A tyrosine on a loop, with a lysine before it and a proline and an aspartate after it, was the most distinctive residue of this site. It belonged to the putative 13.2 kDa HIT-like protein of the hisE 3' region, and the binder was a nanobody of 123 residues.

The target, possibly a single domain of that protein: MSNKSYDGNNIFAQILRGELPCEKVHENERVLAFYDKYPDAPVHILVVPKSQYTSYDDFILKASAEEIVNFFKTVREITHKYNGYRLVTNYGENGEQVIPHFHVNILGGKRLGKHVSL

The starting nanobody: QVKLEESGGGSVQAGGSLRLSCAASGHTIKYYLMGWFRQVPGKEREGVARIVNGGTTTWYADSVRDRFTISQDNAKNTVYLQMNSLKLEDTAIYYCTLKLSSIGWGSGGGAVWGQGTQVTVSS

The two are predicted to dock like this:
Amino acid sequence: MSNKSYDGNNIFAQILRGELPCEKVHENERVLAFYDKYPDAPVHILVVPKSQYTSYDDFILKASAEEIVNFFKTVREITHKYNGYRLVTNYGENGEQVIPHFHVNILGGKRLGKHVSL
Amino acid sequence: QVKLEESGGGSVQAGGSLRLSCAASGHTIKYYLMGWFRQVPGKEREGVARIVNGGTTTWYADSVRDRFTISQDNAKNTVYLQMNSLKLEDTAIYYCTLKLSSIGWGSGGGAVWGQGTQVTVSS
Repeated sequence: MSNKSYDGNNIFAQILRGELPCEKVHENERVLAFYDKYPDAPVHILVVPKSQYTSYDDFILKASAEEIVNFFKTVREITHKYNGYRLVTNYGENGEQVIPHFHVNILGGKRLGKHVSL
Repeated sequence: QVKLEESGGGSVQAGGSLRLSCAASGHTIKYYLMGWFRQVPGKEREGVARIVNGGTTTWYADSVRDRFTISQDNAKNTVYLQMNSLKLEDTAIYYCTLKLSSIGWGSGGGAVWGQGTQVTVSS
């Protein structure tokens, strides 16, 4: 799917505007991280840029090098205390991206099993 | 709080059709992965179908491919499962589900579940 325009009514946009609550894990000027309300693992944290990027592809294409570095350093600030984890971001139809706001899932807290499951 | 209410279950002869509905409240389904699972008593739940991307991307278990169709009506906040050419092995309790992600979907973890609706297929 082409990610041409940002739909500001998505759940992450609502959280970023304070219209929906979240349980914050970390926040800085450009990034918000919070627990997934319906976690898939004992640790399931969502890391989102505050700016309106639709996907990983959109983020890499449009964000500055400084913003990209800062985002992934922020992910590291969260993950460093966990003993093993998986970083997952889904894109497009085959990746089954659900929320059209770029985010990285941090999954951990147990042995996670198979890399891909249908 | 989000709630999912399934309807449309019942008894039907083999070869017949049923349409299940799942009305959601508390969340706009357009921004979620919606799906159906089924469970035969004494067996594990199995994923049947899912739909994402505002209703445009679908997946089906091999056992129901080409017989079942998942769809959604975002204006009515409702997801549907059209079940055609029903077989005895389709007898089960069918559950509607809602998730934020496709991660781990097949296991049923991380989802909101409806109470279920019974489908019984007889010969």

All structures and outcomes here came from computational prediction, and real binding may differ. Residues are numbered sequentially along each chain, without an antibody numbering scheme. Each round made one replacement in the reference, the best design up to that point.

## Round 1: Arg50Ile

We began with Arg50Ile in the nanobody's CDR2, where the arginine formed a salt bridge with target Glu96. Predicted affinity declined steeply from the reference. The variant could not be placed with confidence, probably because a short, uncharged isoleucine offered the glutamate no partner.

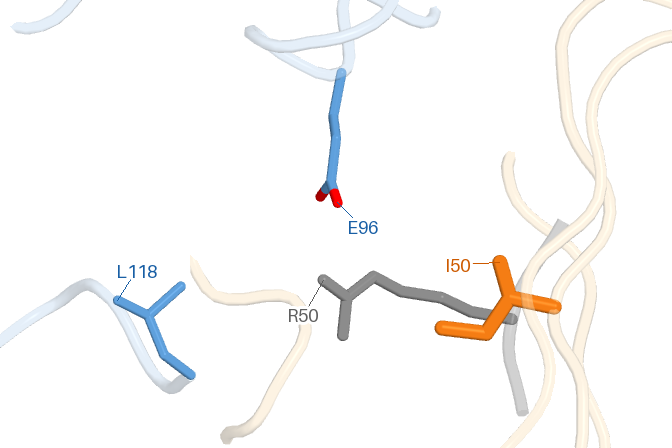
Arg50Ile with target Glu96 and Leu118, showing the old side chain in gray, the new one in orange and target residues in blue. The close-ups each come from a single predicted structure, whose polar contacts are dashed; the text goes by what most predictions agree on, which may be fewer bonds.

## Round 2: Gly110Ala

Gly110Ala added a methyl group in CDR3, where the glycine just grazed target Tyr38, Pro39 and Asp40. It was worth a look because it impaired predicted binding. No reliable pose emerged. There may have been little room here, or the loop may have needed glycine's backbone freedom.

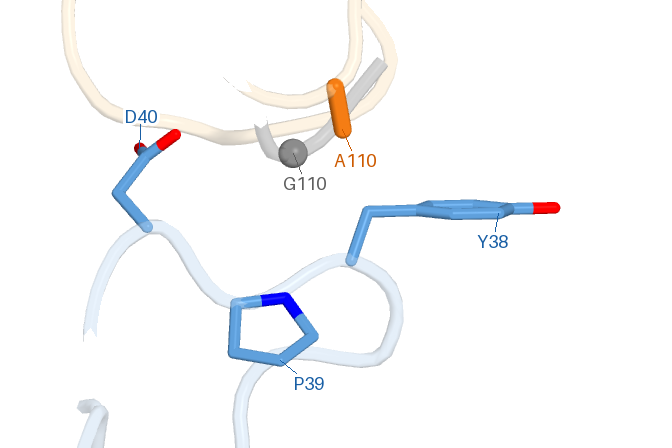
Gly110Ala with target Tyr38, Pro39 and Asp40.

## Round 3: Tyr32Asp

Tyr32Asp replaced a CDR1 ring that rested against Ile11, on a helix of the target. In this variant, the modelled interaction was greatly weakened, and its geometry was uncertain. A small, charged aspartate was presumably a poor cover for a hydrophobic side chain.

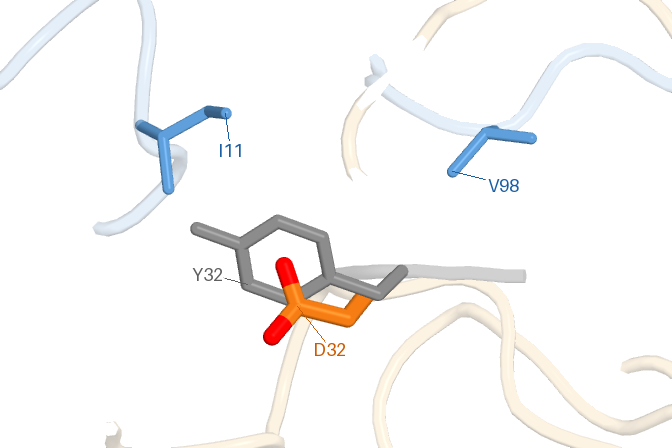
Tyr32Asp with target Ile11 and Val98.

## Round 4: Thr57Arg

Next came Thr57Arg in CDR2, where the threonine lay against target Glu93. The affinity prediction showed a decline from the reference. An arginine beside a glutamate looked attractive on paper, but no dependable pose supported a salt bridge. Perhaps the long side chain did not fit where the compact one had.

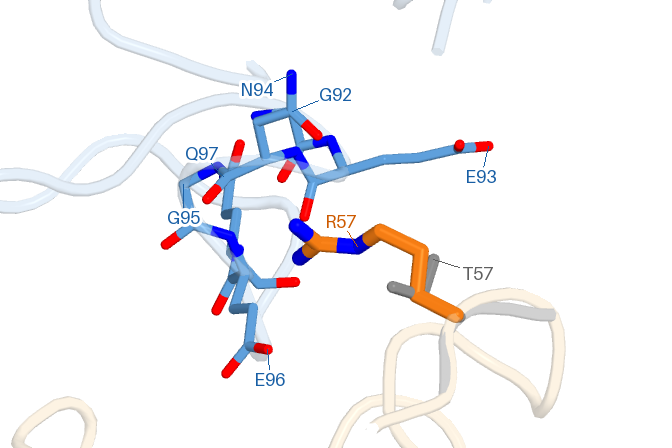
Thr57Arg, laid onto the earlier design's pose, with the target stretch from Gly92 to Gln97.

## Round 5: Ser102Gly

Ser102Gly removed a CDR3 side chain that packed against target Glu96. This replacement hurt predicted binding and left the nanobody's placement in doubt. Losing the serine may have cost a close fit and loosened the loop.

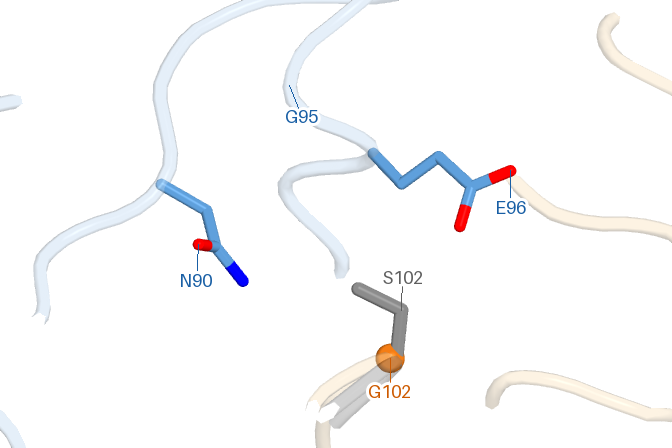
Ser102Gly with target Asn90, Gly95 and Glu96.

## Round 6: Arg50Trp

Arg50Trp put a large ring in place of the nanobody's salt bridge to target Glu96. The computed interaction was much weaker, with no trustworthy arrangement of the two proteins. Bulk, it seemed, could not stand in for positive charge.

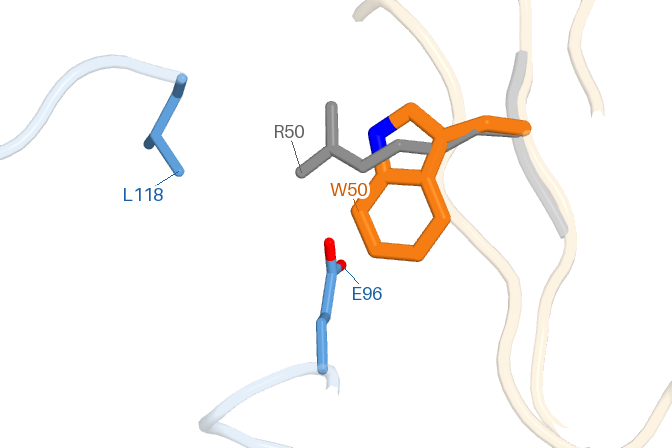
Arg50Trp, laid onto the earlier design's pose, with target Glu96 and Leu118.

## Round 7: Ser102Gln

Ser102Gln lengthened the nanobody side chain that sat against target Glu96. Predicted affinity fell below the reference, and the pose was unresolved. With both glycine and glutamine faring worse, the position appeared to suit something of serine's size.

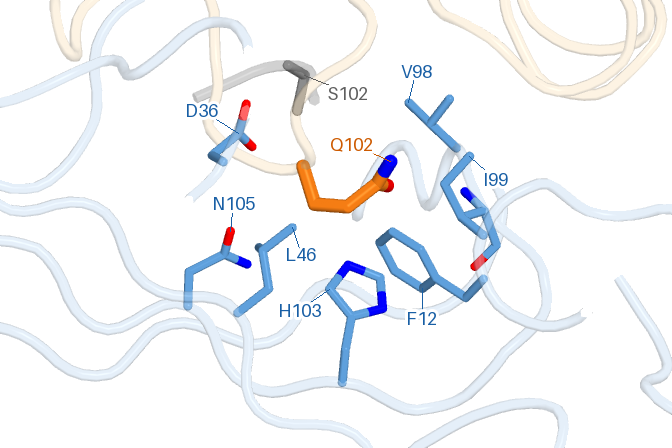
Ser102Gln, laid onto the earlier design's pose, with target residues including Phe12, Asp36, Val98, Ile99 and Asn105.

## Round 8: Tyr31Trp

Tyr31Trp enlarged a CDR1 ring that hydrogen-bonded to target Asp7 and leaned on Asn9, Asn10 and Ile11. It deserved a look because it improved predicted binding, and it became the reference.

The tryptophan packed against all of those target residues and reached Pro100 as well. The hydrogen bond to Asp7 gave way to one with the backbone of Asn9. A broader ring that could still donate a hydrogen bond probably suited this partly polar, partly hydrophobic patch.

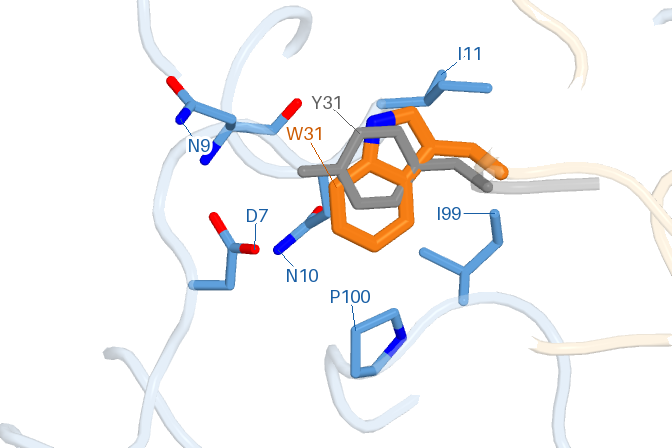
Tyr31Trp with target Asp7, Asn9, Asn10, Ile11, Ile99 and Pro100.

## Round 9: Arg50Tyr

On the Trp31 background, Arg50Tyr replaced the arginine that both packed against target Glu96 and paired with its charge. The modelled interaction was sharply weakened, and no convincing pose remained. Even with a hydroxyl, tyrosine joined isoleucine and tryptophan in pointing to a need for the charge.

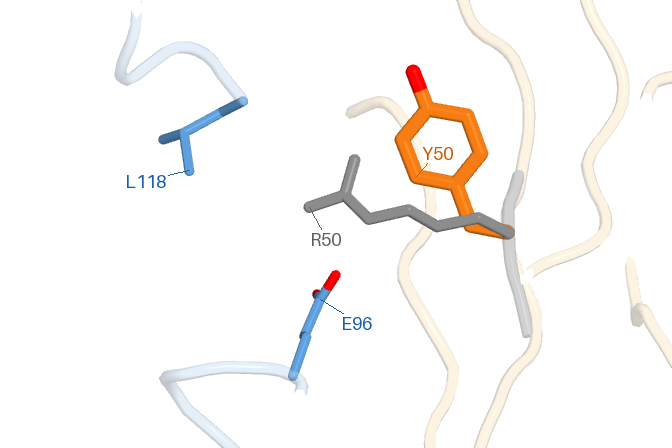
Arg50Tyr, laid onto the earlier design's pose, with target Glu96 and Leu118.

## Round 10: Ser101Phe

Ser101Phe changed a CDR3 serine that only brushed target Asp40, Asn90 and Val98. Expected affinity dropped far below the reference. The complex could not be modelled reliably, so crowding by the ring was only a likely explanation. Light contact did not necessarily mean spare room.

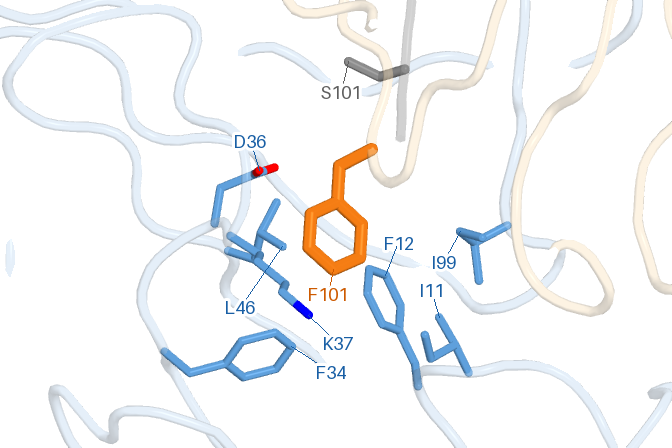
Ser101Phe with target residues including Ile11, Phe12, Phe34, Asp36, Leu46 and Ile99.

## Round 11: Gly110Tyr

Gly110Tyr placed a ring at the nanobody glycine that skimmed target Tyr38, Pro39 and Asp40. It severely impaired predicted binding and yielded no secure pose. The penalty exceeded that of alanine, as one would expect if space here was tight.

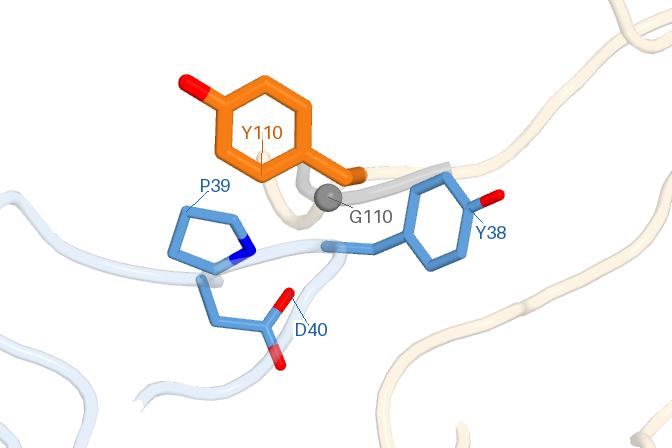
Gly110Tyr with target Tyr38, Pro39 and Asp40.

## Round 12: Leu33Ile

Leu33Ile swapped isomers in CDR1, where the leucine packed against target Val98. In this variant, the computed interaction was greatly weakened. Without a credible pose, contacts could not explain so large an effect. Isoleucine branches closer to the backbone, which may have disturbed the fit or the loop itself.

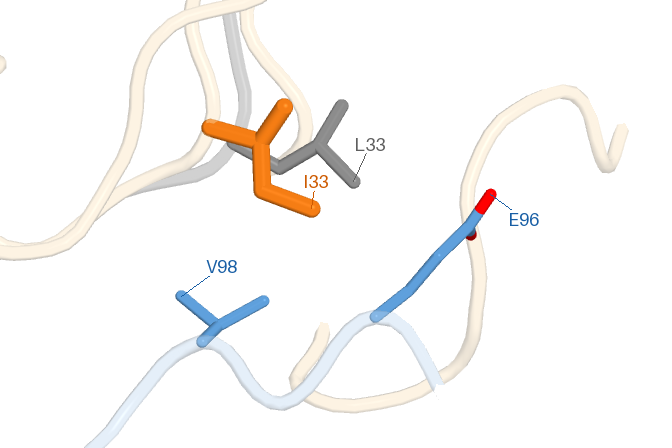
Leu33Ile with target Glu96 and Val98.

## Round 13: Lys99Arg

Lys99Arg exchanged one basic residue for another in CDR3, where the lysine made a salt bridge with target Asp40. Predicted affinity showed no real departure from the reference, which kept its lysine.

The arginine held no steady contact with the target. Elsewhere, nanobody Val52 gained packing against target Val98, and nanobody Ser102 went from packing against Glu96 to hydrogen-bonding with it. Those shifts may have offset the lost bridge.

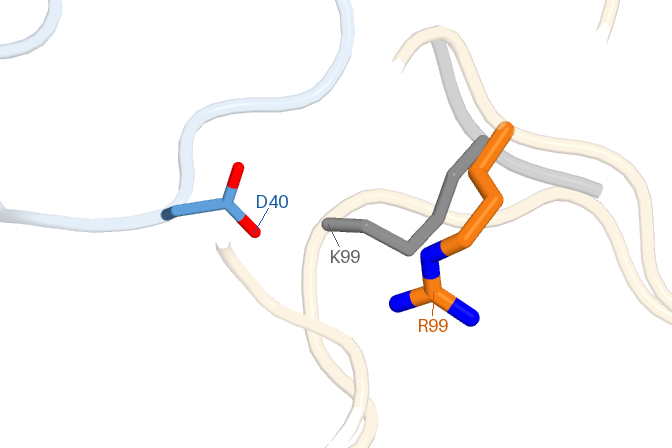
Lys99Arg with target Asp40.

## Round 14: Lys99Asn

Lys99Asn put a short, neutral side chain in place of the same partner of target Asp40. It was notable for a large loss of predicted binding, with no settled pose. Since arginine had managed without a steady bridge, the bridge alone was an unlikely explanation. Length, or positive charge near the aspartate, may have been what counted.

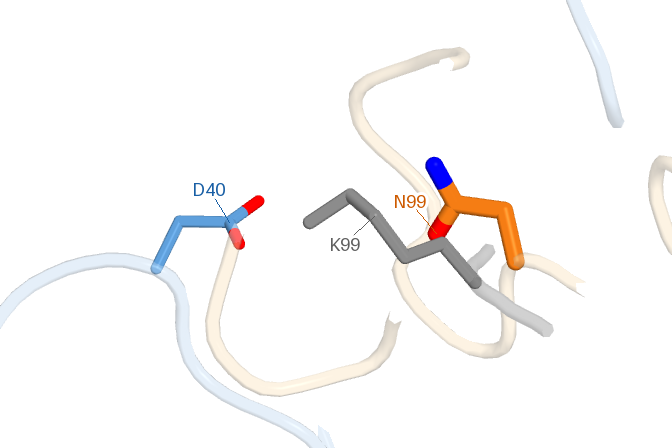
Lys99Asn with target Asp40.

## Round 15: Asn53Thr

Asn53Thr altered a CDR2 residue in glancing contact with target Gln97 and Val98. The modelled interaction was strengthened, and this design, carrying Tyr31Trp + Asn53Thr, became the reference.

The threonine itself made no lasting contact with the target. However, nanobody Val52 now packed against target Val98, and nanobody Leu100 against target Ile11. Trp31 gained a hydrogen bond to target Asp7, while losing its contacts with Asn9 and Ile11. The benefit was probably indirect, through a resettling of the binding loops.

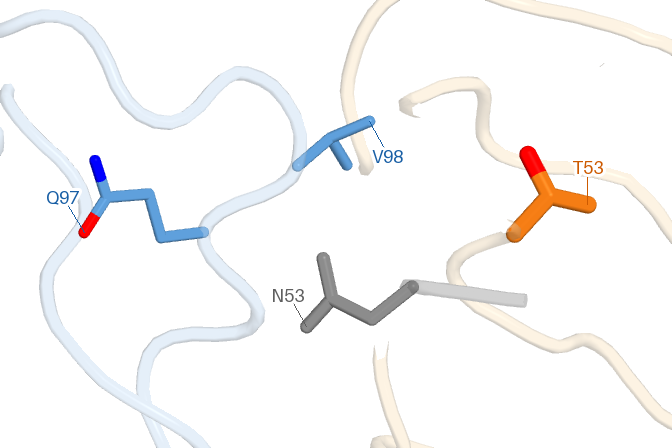
Asn53Thr with target Gln97 and Val98.

## Round 16: Gly106His

Gly106His added a ring in CDR3, where the glycine scarcely reached target Ser117. Predicted affinity declined from the reference. The histidine did pack against Ser117, so the contacts did not explain the loss. Giving up glycine's flexibility may have cost more than the packing returned.

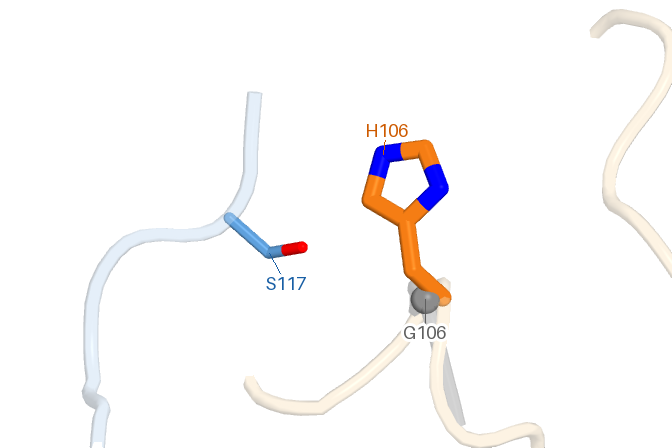
Gly106His with target Ser117.

## Round 17: Val112Asn

Val112Asn made a CDR3 position polar, where the valine lay against target Tyr38. It merited a look because it improved predicted binding, and it was carried into the reference.

The asparagine kept the packing against Tyr38. Nanobody Leu98 joined it on that tyrosine, and nanobody Tyr32 regained a contact with target Ile11 that had lapsed along the way. An amide can lie comfortably against an aromatic ring, and the gain may have come from letting other side chains settle closer.

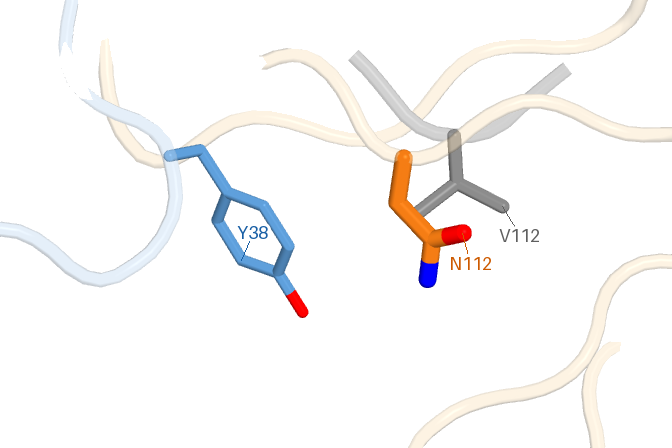
Val112Asn with target Tyr38.

## What the predictions favored

The best design overall was Tyr31Trp + Asn53Thr + Val112Asn. Its predicted binding was far better than that of the starting nanobody, and its interface was modelled with confidence.

Its sequence: QVKLEESGGGSVQAGGSLRLSCAASGHTIKWYLMGWFRQVPGKEREGVARIVTGGTTTWYADSVRDRFTISQDNAKNTVYLQMNSLKLEDTAIYYCTLKLSSIGWGSGGGANWGQGTQVTVSS

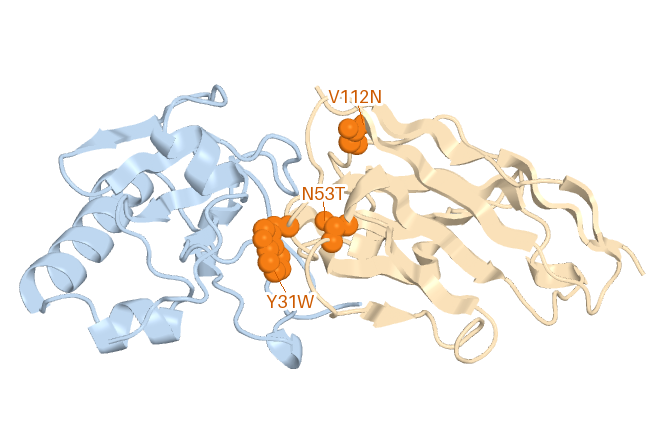
The whole final complex, with the target in pale blue, the nanobody in pale orange and the side chains that differ from the start as orange spheres.

The predictions favored positive side chains facing the target's acidic loop residues. Nanobody Arg50 paired with Glu96, and every neutral substitute tried was costly. Nanobody Lys99 paired with Asp40, at a position that accepted arginine but not asparagine. Nanobody Lys30 paired with Asp7, though it was never varied.

Around those charges, the models favored well-fitted packing. In the nanobody's CDR1, that meant tryptophan at 31 against target Asp7, Asn10 and Pro100, tyrosine at 32 against Ile11, and leucine at 33, which shared target Val98 with nanobody Val52. Target Tyr38 gathered nanobody Leu98, Leu100 and Asn112, with asparagine preferred to valine at 112. Nanobody Ile103 lay against the target's strand residues Val88, Asn105 and Leu107, and Trp59 against target Leu118, both untested.

Elsewhere on the nanobody, the predictions favored compact residues: threonine at 53 and 57, serine at 101 and 102, and glycine at 106 and 110. They argued against adding bulk at those serines and glycines or at 57, and against stripping the side chain from 102. They also disfavored an acid facing target Ile11, and even the seemingly mild exchange of leucine for isoleucine beside target Val98.